Substitutions in an antibody Fv modelled against the archaeal UPF0248 protein EF808_06915

A tryptophan on a helix of the target, the archaeal UPF0248 protein EF808_06915, marks the site considered here, and both chains of an antibody Fv gather around it. All structures and binding outcomes below are computed predictions, not measurements.

Target sequence: MRAREMLNKLKWHPDYEARRYTVVYLHRGAPRNERAIAFEDIDELCTSDFRIVREDGIESYIPYHRVLRIEGPDGKVVWRKRPPPTT

Starting design: VH: QVQLQQSGPRLVRPSQTLSLTCAISGDSVNNLDYMWSWIRQSPSRGLEWLGRTLFFGEVGNYYAVSVKSRITVNPDTSRNQFTLQLNSVTPEDTALYYCARQKKSMKKNPGLEYWGQGTLVTVSS VL: QSALTQPASVSGSPGQSITISCTGTSSDDGGYDYVSWYQQHPDKAPKVLLYDDSKRASGVSSRFSGSKSGNTASLTISGLQAEDQADYHCSSEYRNYIDVFGGGTKLTVL

Predicted structure:
Amino acid sequence: MRAREMLNKLKWHPDYEARRYTVVYLHRGAPRNERAIAFEDIDELCTSDFRIVREDGIESYIPYHRVLRIEGPDGKVVWRKRPPPTT
Amino acid sequence: QVQLQQSGPRLVRPSQTLSLTCAISGDSVNNLDYMWSWIRQSPSRGLEWLGRTLFFGEVGNYYAVSVKSRITVNPDTSRNQFTLQLNSVTPEDTALYYCARQKKSMKKNPGLEYWGQGTLVTVSS
Amino acid sequence: QSALTQPASVSGSPGQSITISCTGTSSDDGGYDYVSWYQQHPDKAPKVLLYDDSKRASGVSSRFSGSKSGNTASLTISGLQAEDQADYHCSSEYRNYIDVFGGGTKLTVL
């Protein structure tokens, strides 16, 4: 399952409560090159990226391929990006 | 341009199954950006949302409580359409039936943007 | 049966403004989300006018405006014209992704 599909599932699947989830994505310069956002703080799920709105009103678009994992309400990983194939 | 074209019988006998089809052009039924609904309208109950189908890597279906035990909505990706089946109909199911498309949104309600032409279904002996 | 309450009818004269209310049973985000408004002329499918409480759909005149305060949404039509005579429906998405419609309001242009 791709990241976009998993995020869609968290929002629209009846067995999921979206506000309980956290999205961890690649962000160069942050500790471990990671940043986390609560799913409920995502402004929109677009075709190639998701949008967040910062406190200053500036929109940031995060490509789905930068999503590393999604964590559930107990901190457990419910989805993780597949590692690239070994060559 | 998105268009929704409905088809199906206009007369159904009590206790039988009402079946309607909504064919989609200009979009795909499995498009992750949209949801696909059935709505009916009668003089006594007005507009009544019946159910919807959508994709999120797999098929999801949602149904109104009032019809939940009798309704099925199925997408068909090969024919690019979705269907309504309503079992065990009574004369109270007589209504004008519509299909419609709605855009998915995280925190917004963009409404039912595109509607089919409507199909008047009469449930009578 | 409807969880969204609208007046059964409203009327106004050409050039006037009118407001149609849509009241839910909840004033928070726990039950009902943003409201959409539809116009329906006789023998036609509903047409979305407003979404997200106040945003106009493509091609909709600026004479149509919307607002929401607490659990009441309002559709305002300014500069009434004869073609505005129609039925108007509000709708909201309930938690669990269930759409709900109001009972509808018949607008008569005098």

The prefixes H: and L: denote the binder's heavy and light chains, and residues without a prefix, such as that tryptophan, Trp12, belong to the target. Numbering runs sequentially along each chain.

Trial 1 changes H:methionine 106 to tryptophan in CDR-H3. The methionine lies against Lys11, Phe39 and the stretch from Ile42 to Leu45, while its backbone hydrogen-bonds to Lys11 and Glu44. Predicted binding suffers relative to the starting design. The tryptophan keeps most of these contacts and adds hydrogen bonds to the backbone of Phe39 and Ile42, so contacts alone do not explain the loss; its rigid bulk may fit less comfortably.

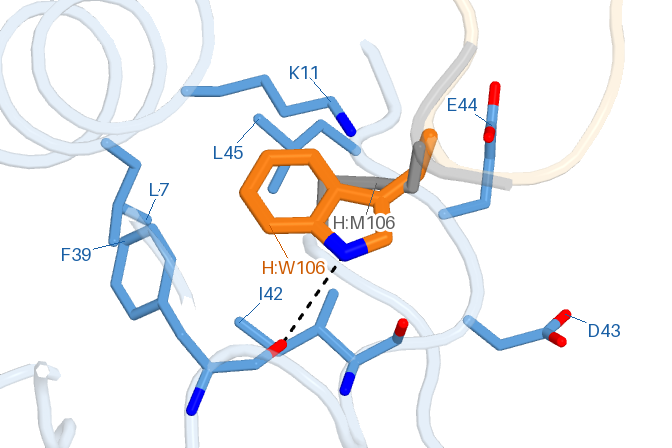
H:methionine 106 (gray) to tryptophan (orange), with target residues including Lys11, Phe39 and Ile42 in blue. Dashes in these pictures mark polar contacts in a single prediction; some don't hold up in repeat predictions, and the text doesn't count them.

Trial 2 changes H:lysine 104 to tyrosine, also in CDR-H3. The lysine hydrogen-bonds to Asn8 and rests on Trp12. With this substitution, the binder is expected to grip far more loosely than the best design so far. No reliable bound structure emerges, but a ring plausibly cannot copy lysine's slender stem and polar tip.

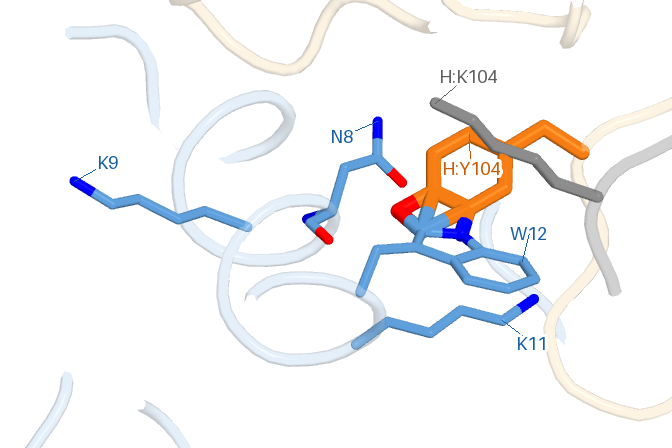
H:lysine 104 to tyrosine, with Asn8, Lys9, Lys11 and Trp12.

Trial 3 changes H:methionine 106 to glutamate, replacing the side chain that meets Phe39, Ile42 and Leu45. The variant is modelled as a severely compromised binder. Its placement is uncertain, though a carboxylate probably suits neither these nonpolar residues nor the acidic Asp43 and Glu44.

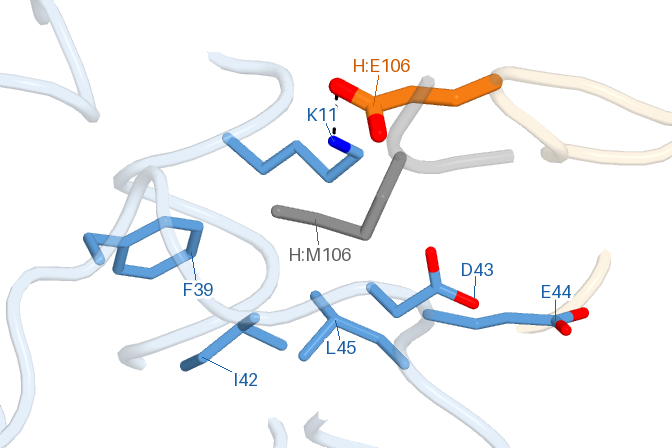
H:methionine 106 to glutamate, with Phe39, Ile42, Asp43 and Glu44.

Trial 4 changes H:lysine 104 to histidine at the contact with Asn8 and Trp12. The variant loses much of its predicted affinity and cannot be placed with confidence. Histidine, like tyrosine, is aromatic and mostly neutral, suggesting that lysine's flexible reach, its charge or both matter.

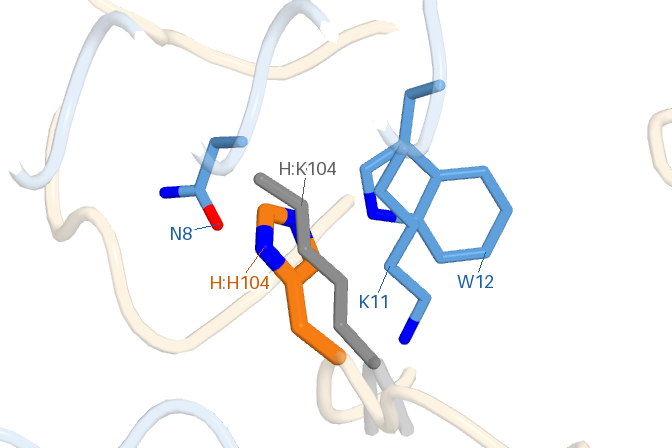
H:lysine 104 to histidine, with Asn8, Lys11 and Trp12.

Trial 5 changes H:methionine 106 to tyrosine, where the methionine spans from Lys11 to Leu45. Computed binding weakens. The tyrosine touches Lys11, Phe39, Glu40 and Ile42 but gives up Asp43, Leu45 and Glu44, including the backbone hydrogen bond to the last. A flat ring apparently follows this surface less well than a flexible chain.

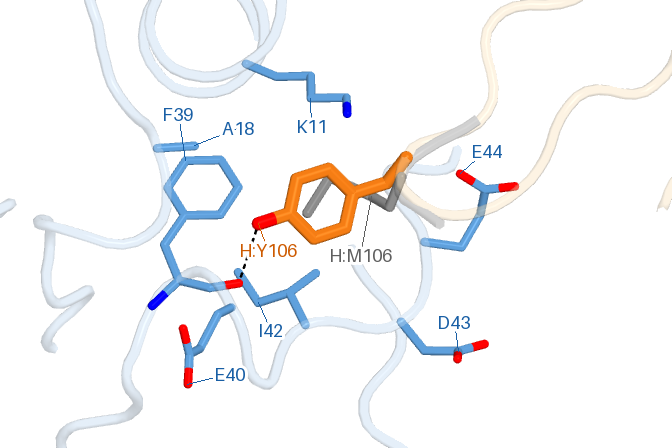
H:methionine 106 to tyrosine, with Lys11, Phe39, Glu40 and Ile42.

Trial 6 changes H:glycine 57 to arginine in CDR-H2, where the glycine only grazes Glu5. The predicted grip is looser than that of the best design so far. The arginine forms a salt bridge with Glu5 and leans on Met1, while H:Lys107 meets Asp43 and L:Tyr97 gains a hydrogen bond to Lys11. These additions leave the loss unexplained, although the loop may need glycine's backbone freedom.

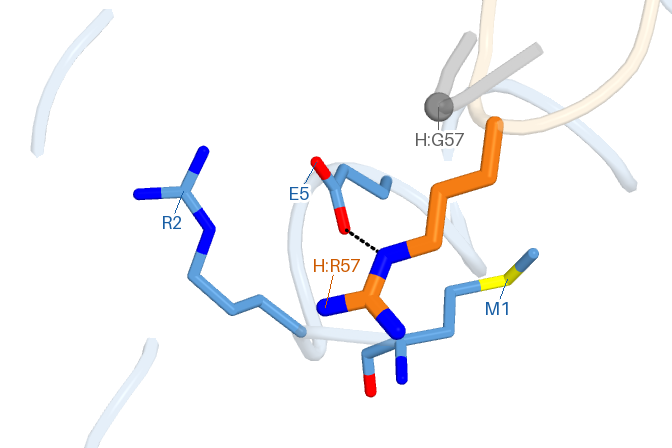
H:glycine 57 to arginine, with Met1, Arg2 and Glu5.

Trial 7 changes H:methionine 106 to lysine, within the patch lined by Lys11, Phe39 and Leu45. The variant is predicted to be a poorer binder. The lysine leaves the patch for Trp12, while H:Asp33 gains a hydrogen bond to Thr47 and H:Lys107 a salt bridge with Asp43. Flexibility alone seems insufficient, probably because a charge is costly to bury here.

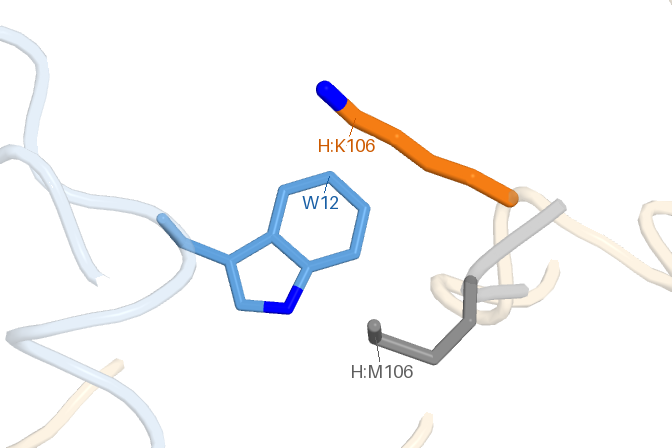
H:methionine 106 to lysine beside Trp12, with the old binder superimposed on the new pose.

Trial 8 changes H:phenylalanine 56 to lysine in CDR-H2. The ring sits against Asn8, Lys9, Trp12 and His13. Predicted affinity falls steeply, and no dependable pose results. The likely costs are lost nonpolar packing and a positive charge beside Lys9.

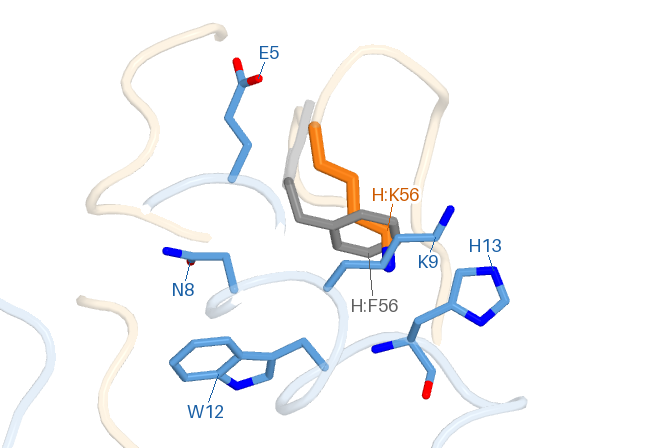
H:phenylalanine 56 to lysine, overlaid on the earlier design's pose, with Asn8, Lys9, Trp12 and His13.

Trial 9 changes L:tyrosine 97 to lysine in CDR-L3. The tyrosine touches Trp12 and hydrogen-bonds to the Lys11 backbone. Predicted binding is essentially unaffected, and the tyrosine stays. The lysine bonds to the His13 backbone instead, and H:Lys107 meets Asp43, which may offset the lost contacts.

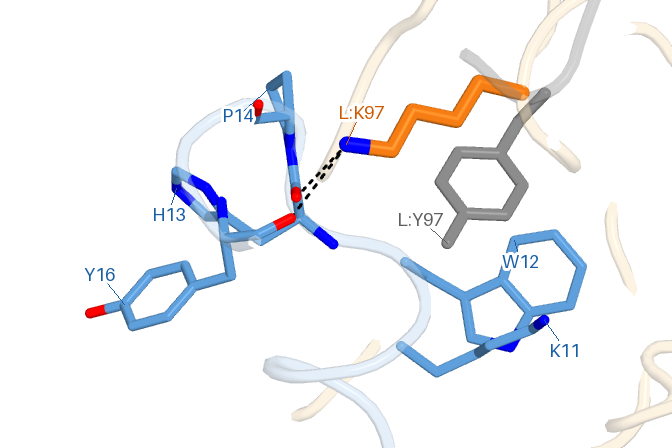
L:tyrosine 97 to lysine, with Lys11, Trp12 and His13.

Trial 10 changes H:phenylalanine 56 to glutamine, removing the ring beside Lys9 and Trp12. The binder is expected to hold the target far more loosely than the best design so far. Its pose is unresolved, but glutamine is neutral, so polarity even without charge appears unwelcome.

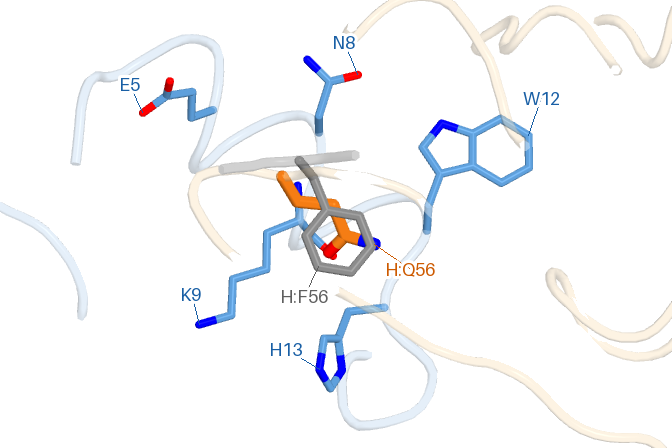
H:phenylalanine 56 to glutamine, with Asn8, Lys9, Trp12 and His13.

Trial 11 changes H:phenylalanine 56 to aspartate, facing the same Asn8, Lys9, Trp12 and His13. The variant is modelled as a much weaker binder, with no trustworthy placement. Any attraction to Lys9 presumably fails to repay the loss of nonpolar surface.

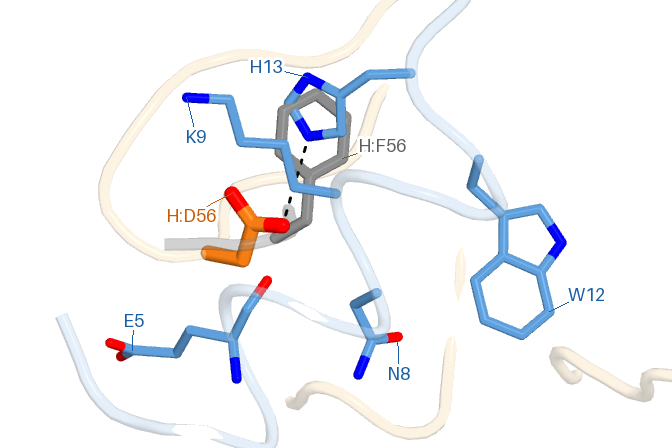
H:phenylalanine 56 to aspartate, with Glu5, Lys9 and Trp12.

Trial 12 changes H:phenylalanine 56 to glycine, deleting the side chain that covers this face of the helix. Computed affinity drops sharply, and the bound arrangement is unclear. Since glycine adds no polar side chain, the missing packing itself seems enough to account for the loss.

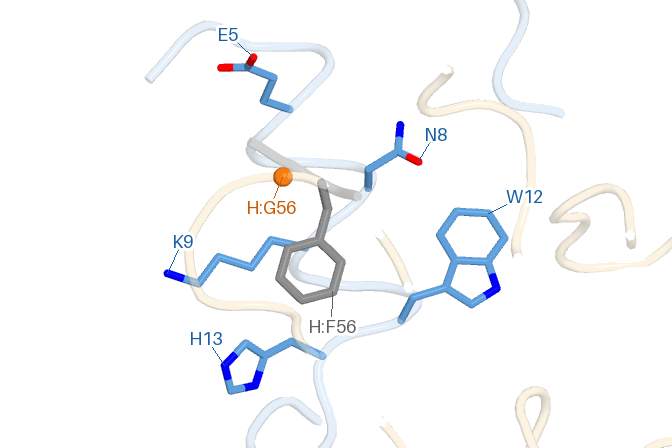
H:phenylalanine 56 to glycine, overlaid on the earlier design's pose, with Asn8, Lys9, Trp12 and His13.

Trial 13 changes H:leucine 32 to valine in CDR-H1, where the leucine lies along Arg4. Predicted binding suffers greatly. The valine only brushes Arg4 and Asn8, and H:Phe56 loses contact with Trp12, although H:Lys107 reaches Asp43. Shortening this side chain may unsettle packing beyond its own position.

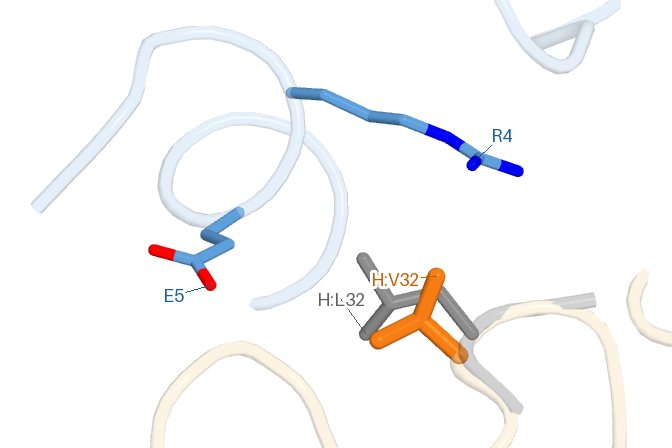
H:leucine 32 to valine, with Arg4 and Glu5.

Trial 14 changes H:leucine 54 to isoleucine in CDR-H2, where the leucine presses on Trp12. The predicted grip is tighter than that of the best design so far, and the substitution is carried forward. The isoleucine still contacts Trp12, while H:Leu32 gains Glu5 and H:Lys107 gains Asp43. That last contact also appears in weaker variants, so a subtly better fit around Trp12 is a likelier reason.

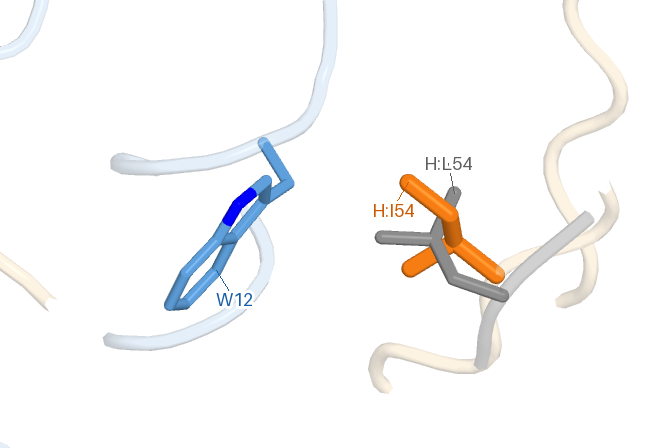
H:leucine 54 to isoleucine, with Trp12.

Trial 15 changes L:tyrosine 97 to histidine. In the design carrying H:Ile54, the tyrosine rests on Pro14. The variant is modelled as an improved binder and becomes the best design so far. The histidine lies against Trp12 and hydrogen-bonds to the Lys11 backbone, as tyrosine does in the starting design; the smaller ring may reach this position more easily in the altered interface.

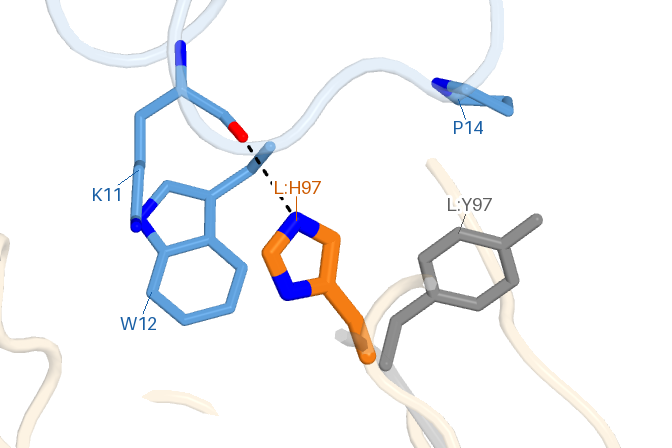
L:tyrosine 97 to histidine, with Lys11, Trp12 and Pro14.

Trial 16 changes H:glycine 60 to valine in CDR-H2, where the glycine makes no lasting contact with the target. The variant gains predicted affinity, and the substitution is kept. The valine settles against His13 and Pro14, and H:Glu58 now lies along Lys9. A small nonpolar side chain probably helps by covering more of the loop that follows Trp12.

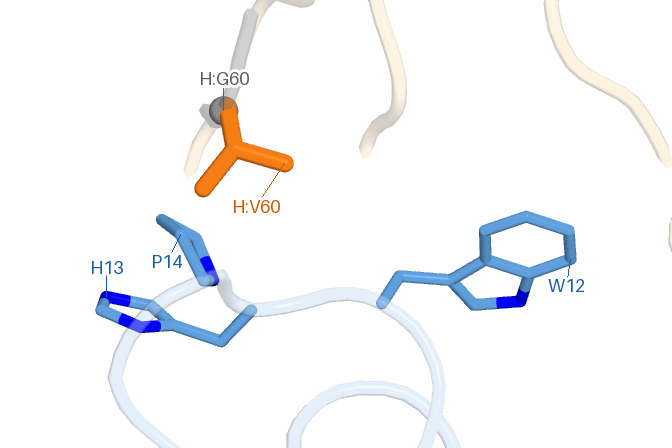
H:glycine 60 to valine, with Trp12, His13 and Pro14.

Trial 17 changes H:phenylalanine 56 to methionine, where the ring still meets Asn8, Lys9, Trp12 and His13. Computed binding is about the same as for the best design so far, and phenylalanine is retained. The methionine touches the same residues, which suggests that the position needs nonpolar bulk, aromatic or not.

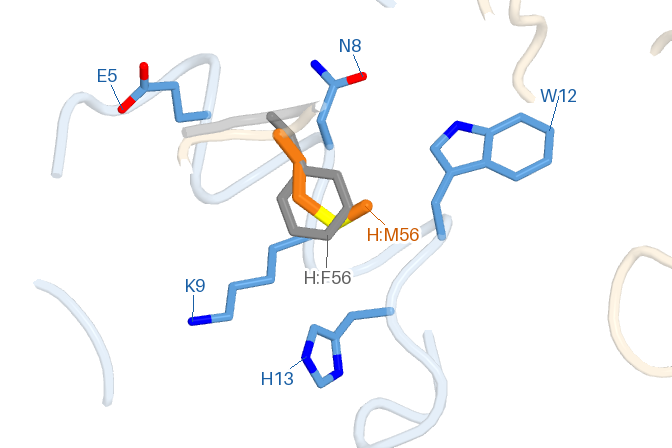
H:phenylalanine 56 to methionine, with Asn8, Lys9, Trp12 and His13.

The best design overall is that of trial 16, combining H:leucine 54 to isoleucine, L:tyrosine 97 to histidine and H:glycine 60 to valine. It is predicted to bind far better than the starting design, and its interface is modelled with confidence.

Final design: VH: QVQLQQSGPRLVRPSQTLSLTCAISGDSVNNLDYMWSWIRQSPSRGLEWLGRTIFFGEVVNYYAVSVKSRITVNPDTSRNQFTLQLNSVTPEDTALYYCARQKKSMKKNPGLEYWGQGTLVTVSS VL: QSALTQPASVSGSPGQSITISCTGTSSDDGGYDYVSWYQQHPDKAPKVLLYDDSKRASGVSSRFSGSKSGNTASLTISGLQAEDQADYHCSSEYRNHIDVFGGGTKLTVL

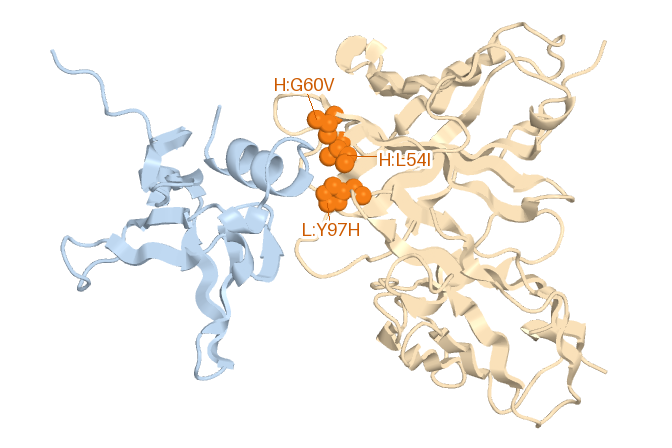
The whole final complex, with the target pale blue, the binder pale orange and the side chains that differ from the start as orange spheres.

The predictions favor a binder that surrounds Trp12 and the adjoining loop with well-fitted, largely nonpolar side chains: isoleucine at H:54, phenylalanine or methionine at H:56 and valine at H:60. They also favor residues that pair contact with Trp12 with a hydrogen bond, namely lysine at H:104 for Asn8 and histidine at the more tolerant L:97 for the Lys11 backbone. On the flanks, they prefer a flexible, uncharged methionine at H:106 against Phe39, Ile42 and Leu45, and the reach of leucine at H:32 against Arg4. Salt bridges from H:Asp33 to Arg4 and from H:Glu58 to Lys9 appear in both the starting and final models, though no trial tests them.

The predictions disfavor polar side chains or glycine at H:56, rings at H:104, rings or charges at H:106, valine at H:32 and arginine in place of glycine at H:57, even where such a substitution adds hydrogen bonds or a salt bridge.